The starting design is an 80-residue minibinder with three helices, and it has no reliably predicted way of sitting on its target, a DUF3887 domain-containing protein from Roseovarius.

Target sequence: MKLSHWCSAVVLAVGLGLSASGVTAQETPVFKNYDDMRAQLDELMMSRQIAAVMNRFGGSSDLSAEQVEQLEARMRDMFPIDFKHVDVMRVDEMGGGWSQELYAYWTGLNYVFVTVLLHQREDNLVALNIKFNTDFYKLIGSF

Starting binder sequence: SEAEKAIVNQLFKLAEEVEEFFKEAEKEEETEELKKKKEAAKILLKIIFKILVGYLFSGELEITQEQDEDIERYIEIINQ

Co-folded model of the target and the binder:
Amino acid sequence: MKLSHWCSAVVLAVGLGLSASGVTAQETPVFKNYDDMRAQLDELMMSRQIAAVMNRFGGSSDLSAEQVEQLEARMRDMFPIDFKHVDVMRVDEMGGGWSQELYAYWTGLNYVFVTVLLHQREDNLVALNIKFNTDFYKLIGSF
Amino acid sequence: SEAEKAIVNQLFKLAEEVEEFFKEAEKEEETEELKKKKEAAKILLKIIFKILVGYLFSGELEITQEQDEDIERYIEIINQ
């Protein structure tokens, strides 16, 4: 098998037409309160359930459920144990019940950062626009 | 974008081809040539999935400095 054709294939930018994936299992990102939101987020993130986070928090993705599952499996290879710690790195309160928060989930030298936009309403809390990345600088620019 | 989605799907197909290489490689005797091909395939797969995981997180296809180093290593191995 010649590996050189794989190098050429990686460089090729010519693809098929649009592959639209229908993601249908997405939940509504509404929580009873801040503590409820954090408990669910922390549990899912610390156990590395990235697909469940995307589903529960309304993360946008054009990937199919199968593709997200495949990427979660690869994430578990990259982070082979559960995250044991979480820190709240920033809270930016914007008035009117709006805030943006930045978290670090970590164990040892492995880090994943998460940002979320929150809207506290009278009877519930809405989480909007969740993002996460292992590169802190890709997230802090949007904070 | 539609172009980015097409590239993403091609990267998944390429990853599948690399994974099939590993299945076929299990059937062959371990030679120095096969060891080099396996090493290159591991790096290629790492490159592909880092790009795809980045896309999952941000919705953008980006190549990082770390991936540049992996790409350089991959190119070194295949040119031996």

All structures and binding effects described here come from computation, not measurement. Each design mutates the parent, meaning the best binder so far, and is compared with it.

## Design 1: position 12

Does serine in place of Phe12, in the binder's first helix, lose or gain affinity? It is predicted to lose affinity. A small polar group replaces an aromatic ring, but neither version docks reliably, so contacts cannot explain the loss.

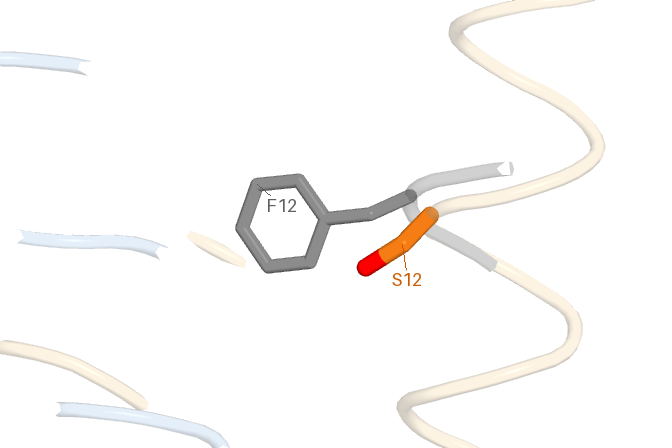
Serine in place of Phe12, overlaid with no target residue in range; close-ups show old side chains gray, new ones orange and target residues blue. Dashes in these pictures mark polar contacts in a single prediction; the text follows the consensus of the predictions, so the two can differ.

## Design 2: positions 14, 40 and 55

True or false: tyrosine in place of Leu14, asparagine in place of Ala40 and proline in place of Tyr55 change binding very little. False; predicted binding deteriorates. Proline may disrupt the binder's second helix, but the mutations come together and the placement remains uncertain.

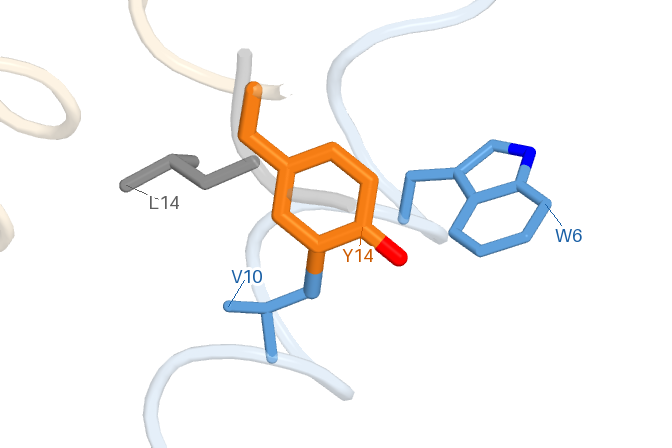
Overlay of tyrosine in place of Leu14, with target Trp6 and Val10.

## Design 3: positions 9, 12 and 44

With histidine in place of Asn9, leucine in place of Phe12 and isoleucine in place of Leu44, does the binder become less sticky? Yes, in the prediction. Again there are no dependable contacts to interpret, and the starting design remains the parent.

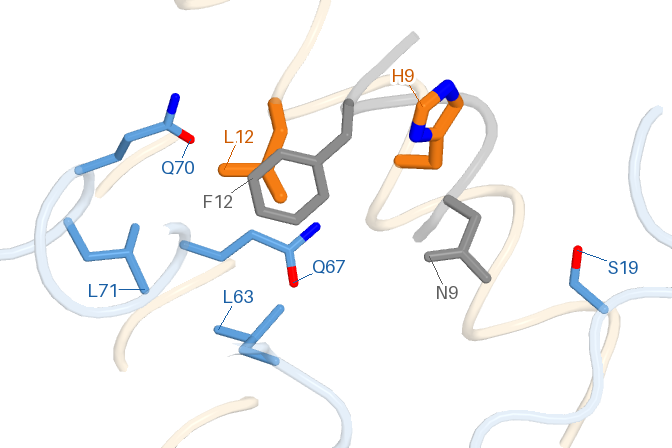
Leucine in place of Phe12 and histidine in place of Asn9, with target Leu63, Gln67, Gln70 and Leu71.

## Design 4: position 56

What is the expected outcome of tyrosine in place of Leu56, in the second helix? Probably improved binding, and this design becomes the parent. A defined binding position emerges, with the tyrosine against target Ile50, Met54, Ser61, Leu63, Val68 and Leu71. Its broad ring likely fills this mostly hydrophobic patch better than leucine can.

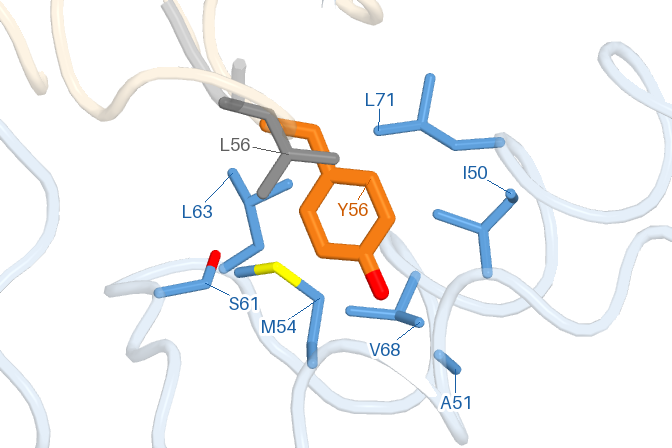
Tyrosine in place of Leu56, with target Ile50, Met54, Leu63, Val68 and Leu71.

## Design 5: position 57

Is leucine in place of neighboring Phe57 an upgrade or a downgrade? A large predicted downgrade. The parent's ring rests against target Ile50, Met75 and Phe132, whereas the variant has no reliable placement. Leucine is also hydrophobic, so size and flat shape seem to matter here.

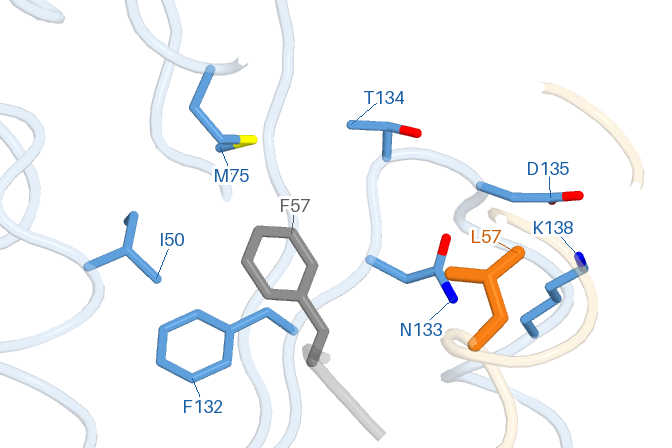
Overlay of leucine in place of Phe57, with target Ile50, Met75 and Phe132.

## Design 6: position 18

Does tyrosine in place of Val18, in the first helix, lose or gain affinity? It gains predicted affinity and is carried forward. Valine touches target Leu3, while tyrosine makes no lasting contact. The binder shifts: its Gln10 and Glu17 lose their hold near the target's N-terminus, and its Val53 meets target Met78. Any benefit is therefore probably indirect.

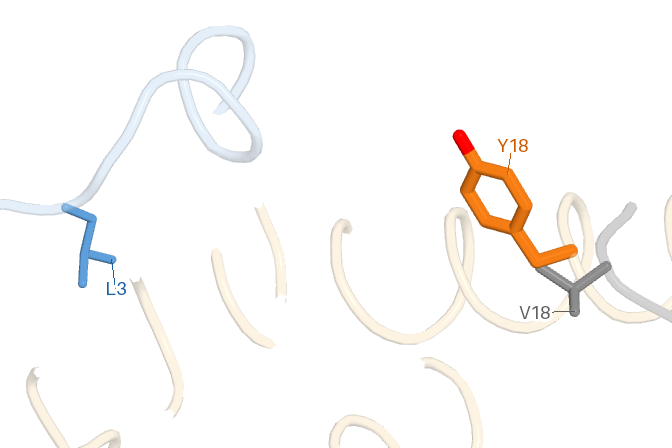
Tyrosine in place of Val18, with target Leu3.

## Design 7: position 68

True or false: alanine in place of Asp68, in the third helix, changes binding very little. False; modelled binding deteriorates sharply. The aspartate lies against target Leu3 and Ser4 and hydrogen-bonds to Ser4 and Trp6. Alanine's side chain cannot make such bonds, and the placement becomes uncertain, suggesting that this parent relies on them.

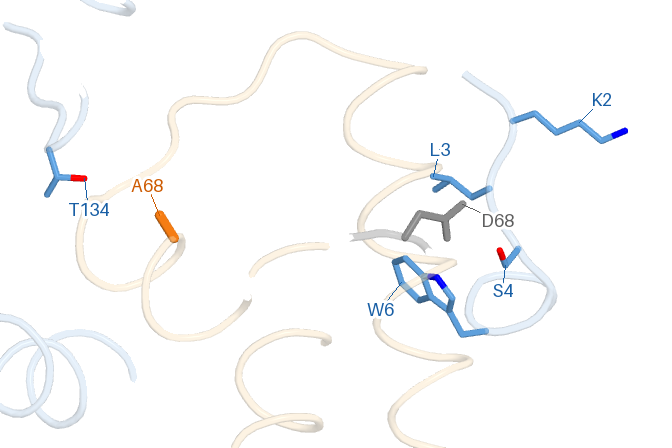
Overlay of alanine in place of Asp68, with target Leu3, Ser4 and Trp6.

## Design 8: position 68

With lysine in place of Asp68, does the binder become less sticky? Yes, it is predicted to be far less sticky, with no dependable docking. A long, positive hydrogen-bond donor presumably cannot reproduce the short acceptor's bonds to target Ser4 and Trp6 in this arrangement.

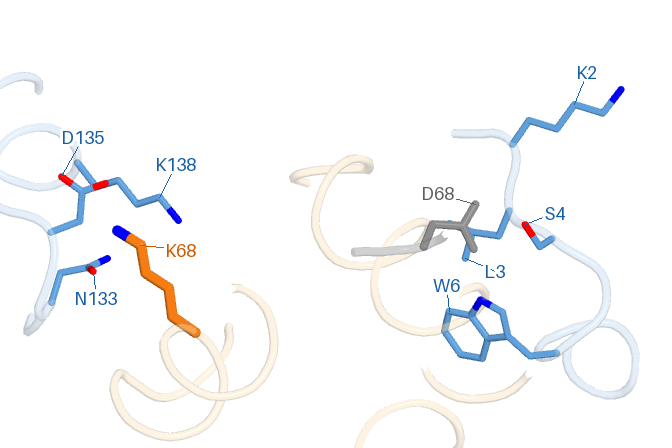
Overlay of lysine in place of Asp68, with target Leu3, Ser4 and Trp6.

## Design 9: position 52

What is the expected outcome of phenylalanine in place of Leu52, in the second helix? Probably much diminished binding. Leucine nestles against target Leu71, and the variant loses its defined position. The rigid ring may be too bulky for this spot.

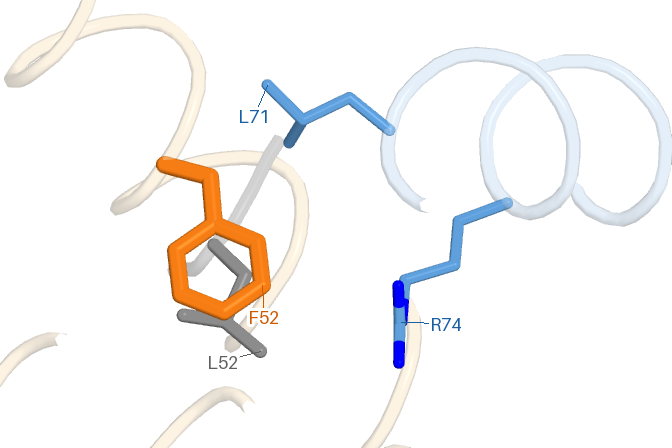
Phenylalanine in place of Leu52, with target Leu71 and Arg74.

## Design 10: position 54

Is asparagine in place of Gly54, in the second helix, an upgrade or a downgrade? Neither; the prediction is a sideways move, and the parent stays. Glycine has no lasting contact, while asparagine just grazes target Asn133 and Thr134. Binder Phe57 also reaches Thr134, apparently adding little.

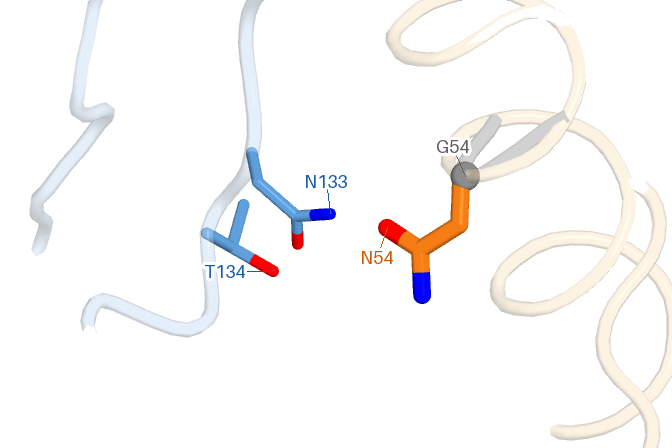
Asparagine in place of Gly54, with target Asn133 and Thr134.

## Design 11: positions 19, 57 and 72

Does combining lysine in place of Glu19, leucine in place of Phe57 and glutamine in place of Glu72 lose or gain affinity? It loses a great deal of predicted affinity and no longer docks reliably. In the parent, Glu19 forms a salt bridge with target Arg74, and binder Glu72 hydrogen-bonds to target Ser4. Disturbing these could hurt, but Leu57 was damaging alone and may suffice.

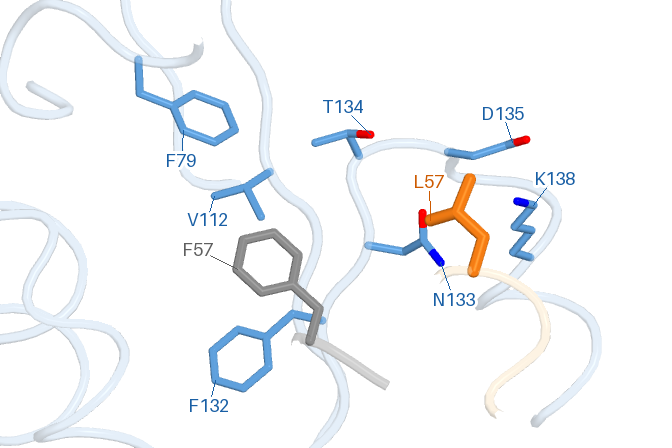
Overlay of leucine in place of Phe57, with target Phe79, Val112 and Phe132.

## Design 12: positions 19, 49 and 54

True or false: lysine in place of Glu19, asparagine in place of Phe49 and asparagine in place of Gly54 change binding very little. False; computed binding deteriorates severely, and the placement is lost. The parent's Phe49 rests on target Leu71 and Arg74. That ring disappears while Lys19 brings a like charge toward Arg74, and either change could contribute.

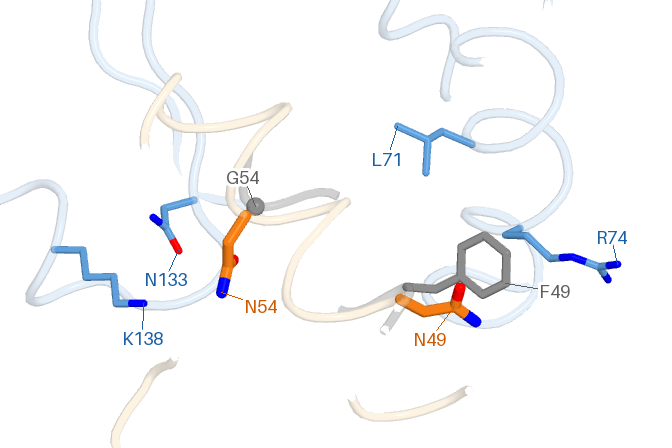
Overlay of asparagines in place of Phe49 and Gly54, with target Leu71, Arg74 and Asn133.

## Design 13: position 16

With threonine in place of Glu16, in the first helix, does the binder become less sticky? No, it is predicted to be about equally sticky, so the parent stays. Glutamate has no persistent contact, and threonine only brushes target Gln70, which binder Phe49 now touches too. The position seems peripheral.

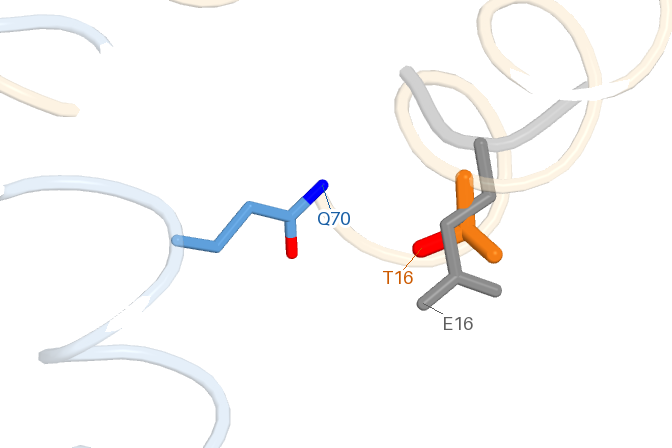
Threonine in place of Glu16, with target Gln70.

## Design 14: positions 12, 49 and 54

What is the expected outcome of leucine in place of Phe12, asparagine in place of Phe49 and asparagine in place of Gly54? Probably improved binding, and all three are carried forward. Phe12 spans target Leu63, Gln67, Gln70 and Leu71, whereas leucine keeps only Gln70. Asn49 hydrogen-bonds to target Arg74, and Asn54 to target Thr134, including its backbone.

The binder shifts. Its Tyr55 gives up a hydrogen bond to target Asp62 and meets Leu71, while its Tyr56 leaves target Met75 and hydrogen-bonds to target Glu72. Design 12 has the same asparagines, so their value appears to depend on keeping Glu19, shrinking residue 12, or both.

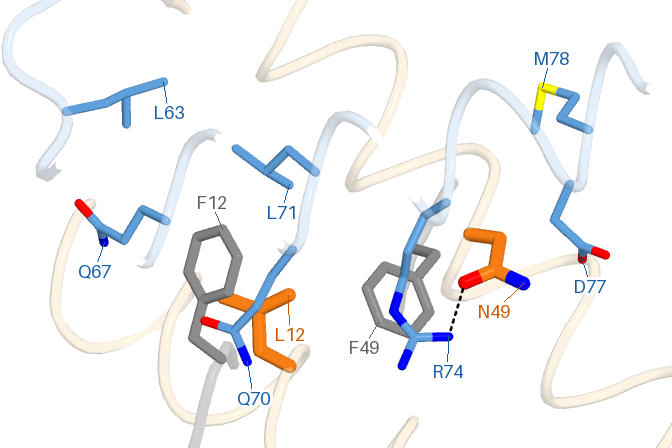
Leucine in place of Phe12 and asparagine in place of Phe49, with target Gln70, Leu71 and Arg74.

## Design 15: positions 57, 58 and 68

Are leucine in place of Phe57, tyrosine in place of Ser58 and lysine in place of Asp68 an upgrade or a downgrade? A predicted downgrade. Leu57 keeps target Ile50, Phe132 and Asn133 but loses Met75, Phe79, Val112 and Thr134. Where serine only grazes the target, Tyr58 lies against Lys131, Asn133, Lys138 and Leu139, with a backbone hydrogen bond to Phe132.

Lys68 loses target Leu3 and Trp6, and as the binder shifts, its Lys5 loses a salt bridge to target Asp62. The new contacts apparently cannot offset the losses.

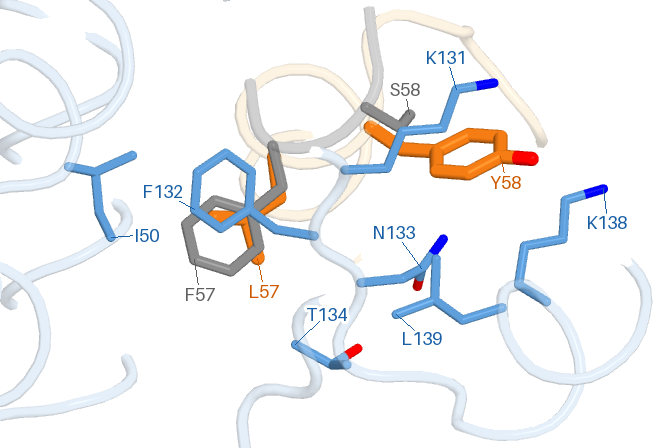
Leucine in place of Phe57 and tyrosine in place of Ser58, with target Ile50, Lys131, Phe132 and Lys138.

## Design 16: position 36

Does glutamate in place of Lys36, in the second helix, lose or gain affinity? Neither, by prediction, and the parent stays. Neither side chain engages the target, which probably makes the charge reversal tolerable. Elsewhere, binder Leu52 meets target Arg74 and binder Asp68 bonds to target Ser4, without evident benefit.

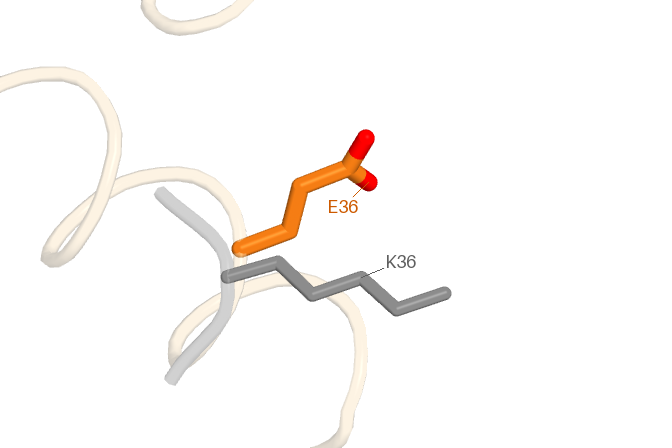
Glutamate in place of Lys36, with no target residue in range.

## Design 17: positions 3, 18 and 68

True or false: tyrosine in place of Ala3, valine in place of Tyr18 and serine in place of Asp68 change binding very little. False; predicted binding improves, making this the parent. None of the new side chains holds a target contact, and Asp68's links to target Leu3 and Trp6 vanish.

The binder shifts, so that its Ala15 and Leu52 meet target Arg74 and its Asn49 hydrogen-bonds to target Asp77, though its Lys5 loses target Asp62. The new seating may explain the gain, but no single mutation can be credited. Asp68 is apparently dispensable in this setting.

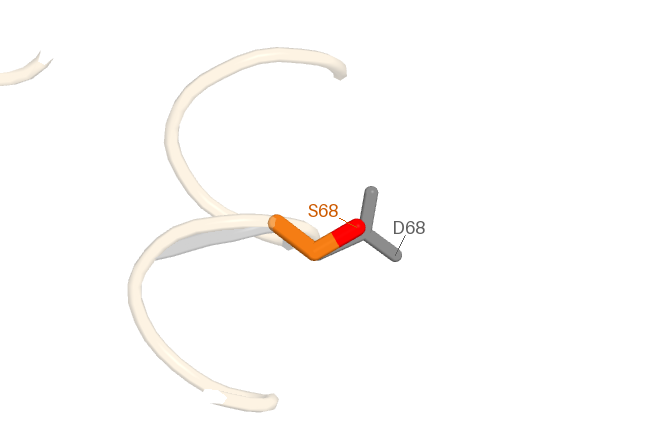
Overlay of serine in place of Asp68, with no target residue in range.

## Design 18: positions 9, 56 and 62

With proline in place of Asn9, phenylalanine in place of Tyr56 and aspartate in place of Glu62, does the binder become less sticky? Yes, far less sticky in the model. Phe56 occupies much the same patch but lacks the hydroxyl that bonds to target Glu72. Pro9 loses a faint contact with target Gln67 and may distort the first helix, while the binder's loop residue Asp62 keeps the salt bridge to target Lys138.

Binder Ala15, Leu52 and Asn49 also lose their recent contacts with target Arg74 and Asp77, while new contacts form at target Leu3 and Trp6. The missing hydroxyl and the proline are both plausible causes.

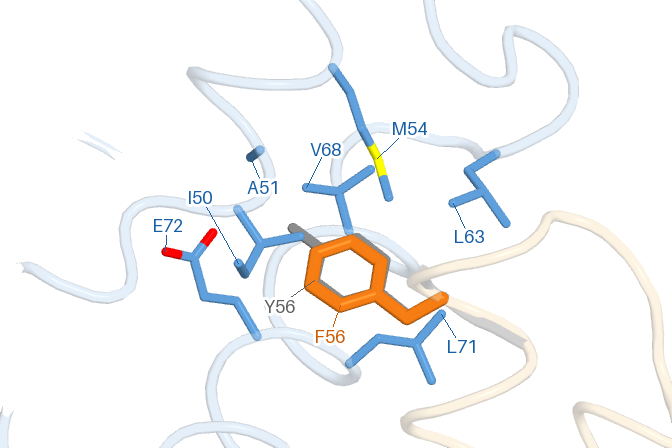
Overlay of phenylalanine in place of Tyr56, with target Ile50, Met54, Leu71 and Glu72.

## What the target wants

Design 17 is the best overall, with a confidently modelled interface and far better predicted binding than the start. It carries Tyr3, Leu12, Asn49, Asn54, Tyr56 and Ser68.

Final binder sequence: SEYEKAIVNQLLKLAEEVEEFFKEAEKEEETEELKKKKEAAKILLKIINKILVNYYFSGELEITQEQSEDIERYIEIINQ

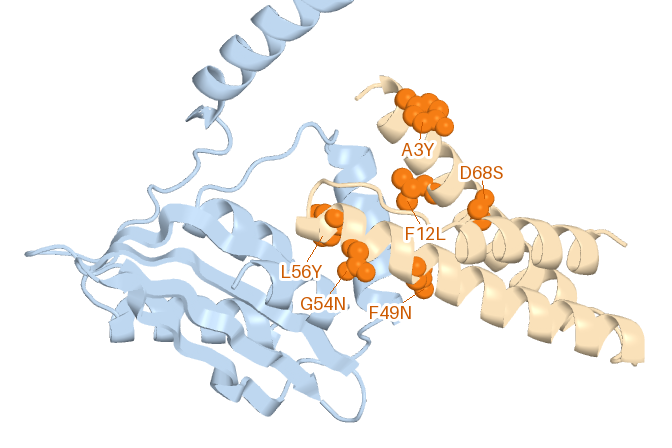
The final complex, with the target pale blue, the binder pale orange and side chains that differ from the start as orange spheres.

The predictions favor an interface centered on the binder's second helix. Tyrosine at 56 covers target Ile50, Met54, Leu63 and Leu71 and hydrogen-bonds to target Glu72. Phenylalanine at 57 reaches target Met75, Phe79, Val112 and Phe132. Binder Leu52, Val53 and Tyr55 extend the hydrophobic contact along the target helix bearing Leu71 and Met78.

Around this core, the predictions favor complementary polar groups: acids at binder positions 19 and 62 for target Arg74 and Lys138, and asparagines at 49 and 54 for target Arg74, Asp77 and Thr134. The asparagines help only as part of a combination with Leu12 and Glu19, and the acids' contributions are never isolated.

The clearest changes to avoid are leucine at 57 and phenylalanine at 52. Lysine at 19 and prolines within helices are also suspect, though tested only in combinations. Contacts with the target's N-terminal segment seem to matter in one arrangement and not in another, so the predictions favor building on the aromatic pair at 56 and 57.